Editing a minibinder against a TonB C-terminal domain-containing protein

An arginine was the most distinctive residue of this site, offering both a positive charge and a long nonpolar stem from a loop rich in exposed backbone. The target was a TonB C-terminal domain-containing protein from a Flavobacteriaceae bacterium, and the binder was an 89-residue helical miniprotein. All structures and binding outcomes here were predicted by computation, and none was measured.

Target sequence: MKRFLLFLPILMISLSSLAQPEPGIASLNFGDAIHIDDVSIEFVELISDSRCPEGVNCIRAGEAIVLVAIYRNGKFSHNKELVFHASGAVNQSAMQLFNSDYLNIHGLALYPYPKGLTKIVDQEYQLELQVN

Starting binder: SIKEHMEKNGQTPISLAYDLRNLVNDYFDPKRGEIKNYEEFIEELKELLGTDDEEFVEKIADKLVEKAKKKENDIEDIYEFVEKLLASQ

Predicted structure:
Amino acid sequence: MKRFLLFLPILMISLSSLAQPEPGIASLNFGDAIHIDDVSIEFVELISDSRCPEGVNCIRAGEAIVLVAIYRNGKFSHNKELVFHASGAVNQSAMQLFNSDYLNIHGLALYPYPKGLTKIVDQEYQLELQVN
Amino acid sequence: SIKEHMEKNGQTPISLAYDLRNLVNDYFDPKRGEIKNYEEFIEELKELLGTDDEEFVEKIADKLVEKAKKKENDIEDIYEFVEKLLASQ
């Protein structure tokens, strides 16, 4: 009698293959660690965020300061403070987290950017890294 | 006046609140409950408010320090302070 007319489309569960991240760019959530070869970077603390919010004319542009921890082969190496200026000025040597003949990691950006009067809670922060 | 200074510099109540919060955060020591460099803090506060009235500025500083001691110095708290300050002008 009737055959199975189940034309339930096998929808591709994963459609994310069309929107891939930029090569050499990594995102690190507050409180998380990222592992790259024998190096690990941990987003330890949001020390401060004084950046003037988007669309506001402040006298003080401000900056955000984050603390990261660098590990080698699972062992703590050192801490580093990264300073993200609201002006967008970048000191590349000050952003460097790891540098070797085969691997370079540095801070690139901190998200989100302040908006209005909304306080950013620590768990919302994402540190963007350049991995070369 | 503060309002006139703000208009001249293209500032808004929101921008003043951010500048005030940042200034307090730069100088307030939460462990000691006090301003680290009081004279310098007062001079910067005068510039930010656009006034040389030191007695007035010291009253504002006292209120901001009291808020910081109570941990009532988030941007929303400082914005409320700014709105009240401007209303009293």

In the starting model, the binder's second helix lay along the target loop from S50 to R60, where binder D26 and E44 formed salt bridges with that arginine, R60. Binder I75 and Y79, in the fifth helix, met L117 on another target loop. Each trial edited the working design, meaning the best one up to that point.

Trial 1. With E44Y/E76D, the modeled complex suggested about the same binding as the starting design. Tyrosine at binder position 44, in the third helix, gave up the salt bridge to target R60, and the shorter D76 lost a faint touch on target L117. Binder L48 meanwhile settled against target I59. The bridge seemed dispensable here, perhaps because this new contact compensated. Neither edit was kept.

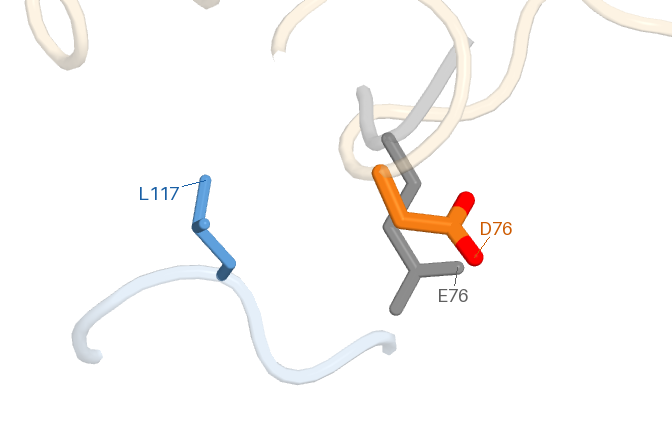
E76D near target L117, with the old side chain in gray, the new one in orange and target residues in blue. In every panel, a dashed line is a polar contact in that particular model; the text follows the consensus of the predictions, so the two can differ.

Trial 2. Next came L23A, and against the working design the variant was predicted to bind tighter. This second-helix leucine had only grazed target R60, and alanine made no lasting contact. Elsewhere, binder E47 gained a salt bridge to R60 and L48 met target I59, while the D26 bridge and binder G10's backbone hydrogen bond to target N57 disappeared. Removing bulk may have let the third helix sit better against the loop. L23A was carried forward.

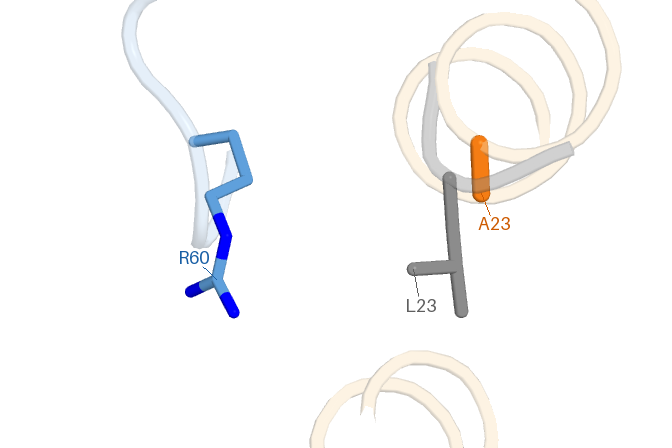
L23A beside target R60.

Trial 3. Following I14Y/S15N, the binder was expected to bind far more weakly, and no reliable complex emerged. Early in the second helix, I14 had rested against target V56 and L117, while S15 had hydrogen-bonded to the N57 backbone and lain against C58. Both replacements were larger and may have crowded a close fit, though their effects could not be separated. Both were dropped.

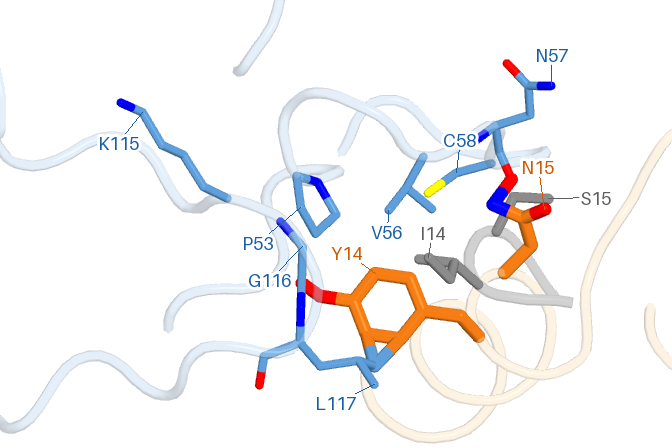
I14Y/S15N among target residues including V56, N57, C58 and L117.

Trial 4. I75S was compared with the working design, and its predicted binding was judged far worse. Binder I75 had pressed against target L117, and with serine the binder had no dependable placement. A small polar side chain cannot cover a leucine as isoleucine does, so this lone edit pointed to an important hydrophobic contact, although I75 may also have supported the binder's fold. Isoleucine stayed.

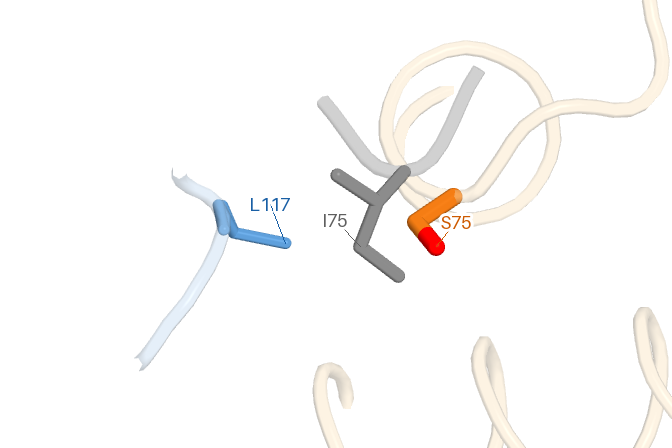
I75S beside target L117.

Trial 5. For N22F/D26E, the model suggested much tighter binding than the working design. In the second helix, N22 had touched target S50 and hydrogen-bonded to its backbone. Phenylalanine traded that bond for broader contact across S50, R60 and G62, plausibly because a flat ring suits an arginine stem and a glycine. D26 had lacked a stable partner, and E26 came close to target E63, a like charge. At target N57, binder G10 and Q11 gained hydrogen bonds as N9 lost its own. The ring looked the likelier source of the gain, but was not tested alone. Both edits were kept.

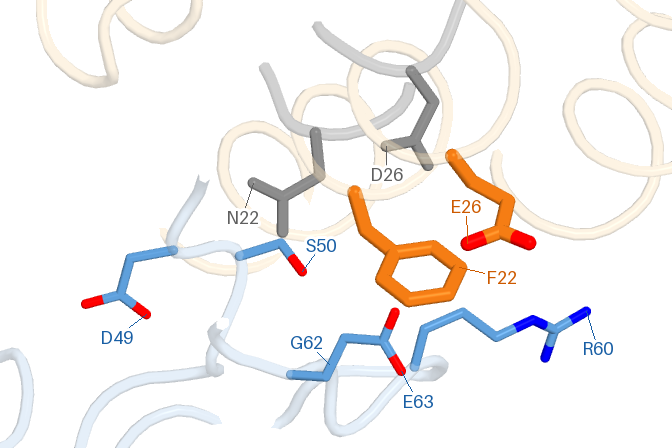
N22F/D26E with target S50, R60, G62 and E63.

Trial 6. The Y18R/E47Y variant, set against the working design, was predicted to bind far more weakly and had no credible docking. Binder Y18, in the second helix, had lain against target P53 and hydrogen-bonded to the G116 backbone, linking both target loops. Binder E47 had paired with target R60. The edits removed a ring well suited to proline and an acid well suited to arginine, and either loss could have mattered. They were discarded.

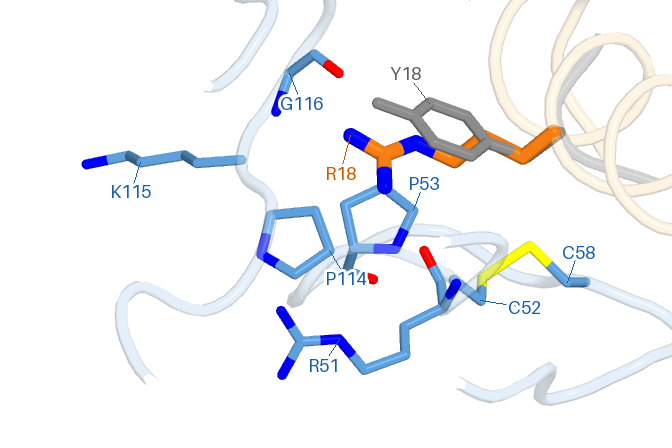
Y18R laid onto the earlier design's pose, near target P53, P114 and G116.

Trial 7. After Y18M/E47Q, computed binding was much weaker, again without a trustworthy complex. These were gentler changes: methionine stayed hydrophobic but lacked the ring and hydroxyl that had met target P53 and G116, and glutamine kept glutamate's shape without its charge. That suggested a need for more specific chemistry at one or both positions. The working design stood.

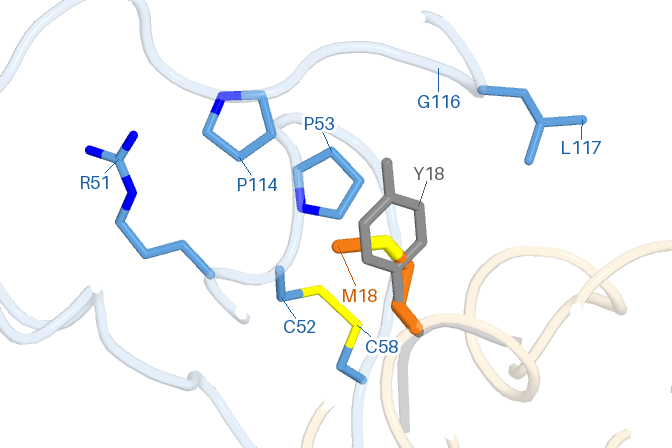
Y18M laid onto the earlier design's pose, near target P53, C58 and G116.

Trial 8. H5F/D19Y was assessed against the working design, and its modeled binding came out far worse, with no convincing fit. Binder H5, in the first helix, had only brushed target I59. D19, in the second, had nestled against target C58 and I59 and hydrogen-bonded to the backbone of I59 and R60. A compact carboxylate suits backbone NH groups, and tyrosine probably could not fit there. Neither edit was retained.

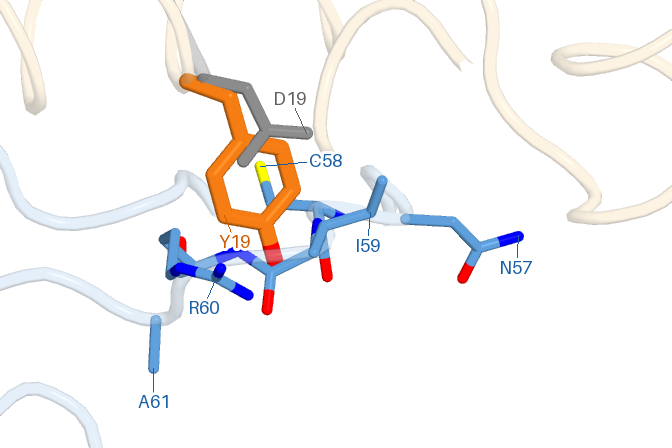
D19Y laid onto the earlier design's pose, against target C58, I59 and R60.

Trial 9. With D19N alone, the modeled complex suggested looser binding. Asparagine still touched target C58 and I59, but its backbone hydrogen bonds went to N57 and I59 instead of I59 and R60. Binder G10 and S15 lost their bonds to N57, and new contacts from Y18 and F22 did not make up the difference. Since the size hardly changed, the loop apparently preferred a charged acceptor to a neutral amide. Aspartate stayed.

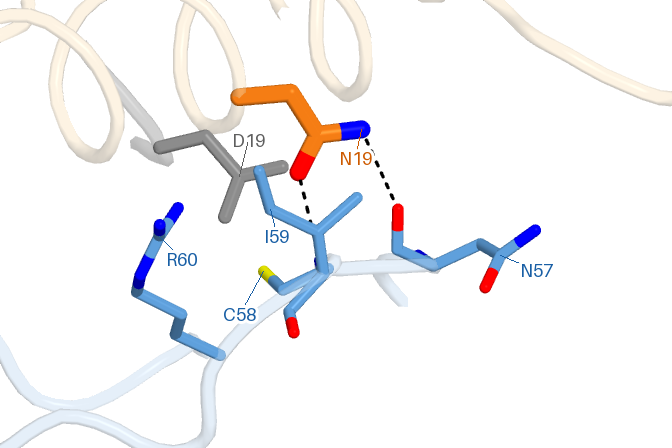
D19N beside target N57, C58, I59 and R60.

Trial 10. As for D19Y/E44Y versus the working design, the variant was expected to bind far more weakly, and its position on the target was uncertain. It replaced both the aspartate that held the target backbone and a glutamate that paired with R60. E44Y had been tolerated in trial 1, albeit in an earlier design, so suspicion fell mainly on D19Y, shared with trial 8. The pair was rejected.

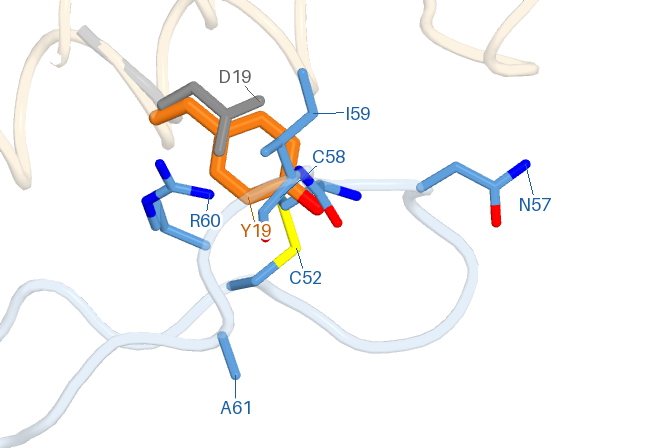
D19Y laid onto the earlier design's pose, near target N57, C58, I59 and R60.

Trial 11. Following F22N/L48M, the binder was predicted to hold the target more weakly. Asparagine restored the hydrogen bond to the target S50 backbone but gave up the ring's contact with R60 and G62. In the third helix, M48 reached target I59 but not R60, whereas leucine had touched both. Binder Q11 also lost its contacts with N57 and I59. This fitted trial 5 in favoring phenylalanine, though methionine may have shared the cost. Neither edit was adopted.

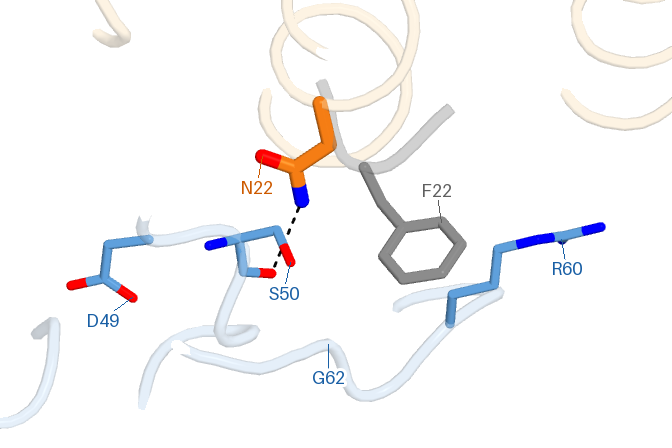
F22N near target S50, R60 and G62.

Trial 12. S15L/R21D was compared with the working design, and its computed binding was judged far worse, with no reliable arrangement. Binder S15 and R21, both in the second helix, had hydrogen-bonded to the backbone of target N57 and D49, respectively. Leucine added bulk without a hydroxyl, and aspartate put a negative charge near acidic D49. Either could explain the result, and both were left behind.

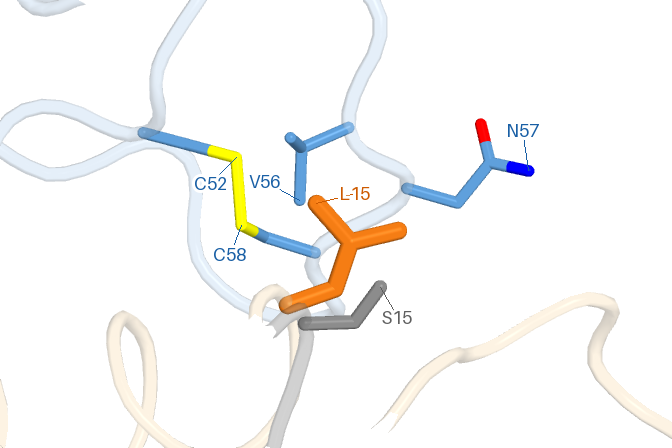
S15L laid onto the earlier design's pose, near target V56, N57 and C58.

Trial 13. For E76A/I78L, the model suggested tighter binding. Both positions lay in the fifth helix. E76 had skimmed target L117 and K119, A76 only skimmed L117, and neither residue at 78 held a steady target contact. Elsewhere, binder I14, Y18 and R21 gained contact with target G116, P114 and S50, respectively, while L48 lost R60. The edited residues' own contacts did not explain the gain, which may have reflected repacking within the binder. Both edits were carried forward.

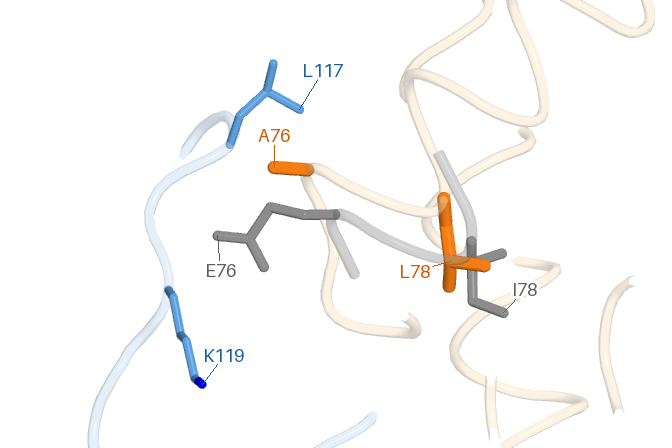
E76A/I78L near target L117 and K119.

Trial 14. The K3L/T12S variant and the working design were predicted to bind about equally. Binder position 3, in the first helix, and position 12, in the following loop, had no persistent target contact before or after, which fitted the lack of effect. The edits were not kept.

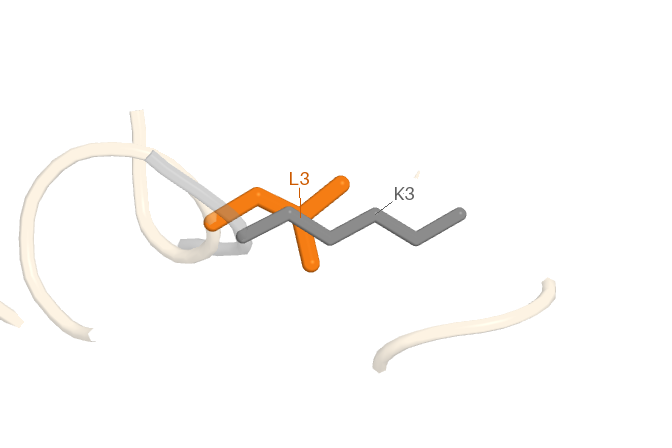
K3L, with no target residue close enough to be drawn.

Trial 15. After H5F/R21Y, binding was expected to be much weaker, and the complex could not be modeled with confidence. Binder H5 had been marginal at target I59, but R21 now hydrogen-bonded to the backbone of D49 and R51 and leaned on S50. Tyrosine could hardly reproduce arginine's spread of hydrogen-bond donors. H5F had also appeared in trial 8, however, so it could not be cleared. Both were set aside.

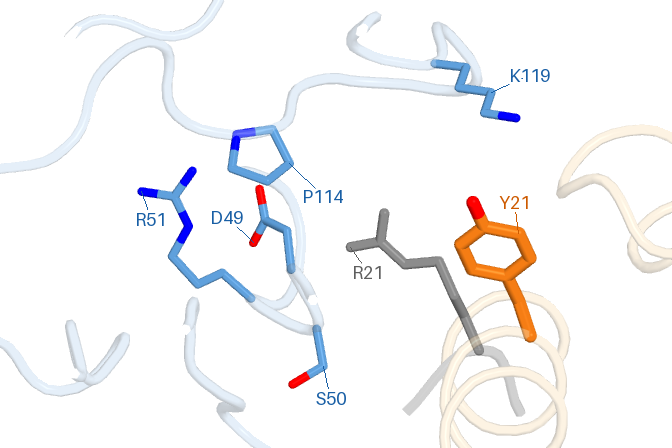
R21Y laid onto the earlier design's pose, near target D49, S50 and R51.

Trial 16. R21Y/I75Q was weighed against the working design, and its predicted binding was far worse, with no dependable docking. It removed the arginine that held the backbone of target D49 and R51, and put a polar amide where isoleucine had met L117. That agreed with trials 4 and 15 without showing which loss dominated. The working design was unchanged.

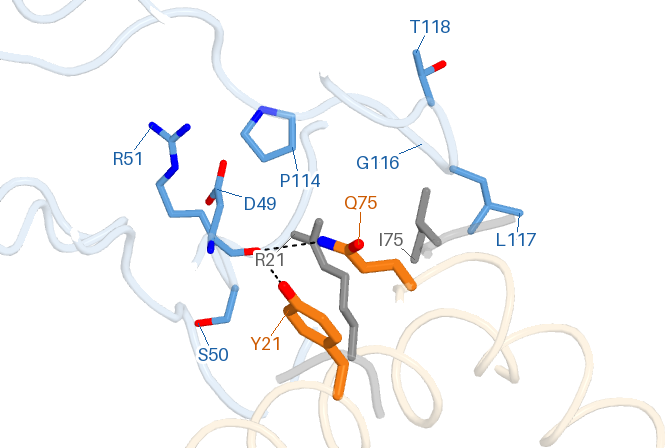
R21Y/I75Q laid onto the earlier design's pose, near target D49, S50, R51 and L117.

Trial 17. With E26D/L48R, the modeling suggested far looser binding and gave no credible complex. Binder E26 had sat near target E63, and aspartate had been accommodated there in earlier designs. L48R was the likelier problem, since it replaced a hydrophobic contact on target I59 with a positive charge close to R60. Neither edit was kept.

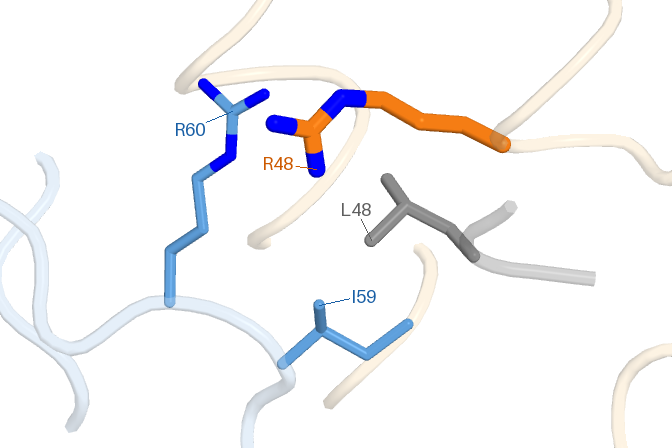
L48R laid onto the earlier design's pose, near target I59 and R60.

The best design overall came from trial 13 and carried N22F/L23A/D26E/E76A/I78L. It was predicted to bind far better than the start, with a confidently modeled interface.

Final binder: SIKEHMEKNGQTPISLAYDLRFAVNEYFDPKRGEIKNYEEFIEELKELLGTDDEEFVEKIADKLVEKAKKKENDIADLYEFVEKLLASQ

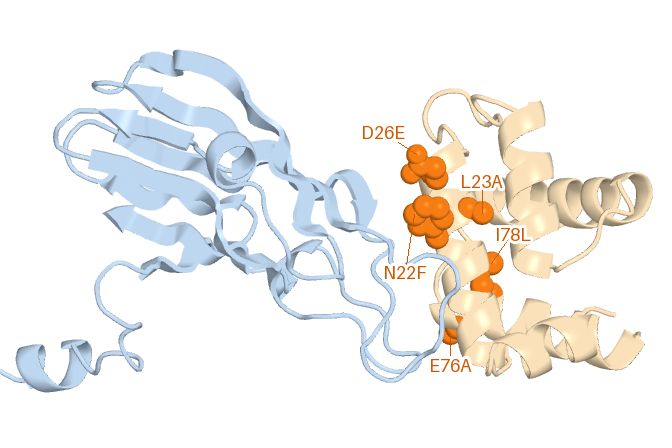
The whole final complex, with the target in pale blue, the binder in pale orange and the side chains that differ from the start as orange spheres.

The predictions favored a binder whose second helix matched the target's exposed backbone. The clearest preferences, from single edits, were aspartate at binder position 19 for the I59 and R60 backbone, hydrophobic isoleucine at 75 against L117, and alanine over leucine at 23. Paired edits supported an aromatic ring at 22 across S50, R60 and G62, tyrosine at 18 between P53 and G116, and arginine at 21 for the D49 and R51 backbone. They also supported a compact I14 and S15 beside target V56 and N57, leucine at 48 against I59, and an acid at 47 for R60.

The models argued against bulk at binder positions 15 and 19, loss of the charge at 19, polar residues at 75, and a positive charge at 48, although several of those changes were only seen alongside another edit.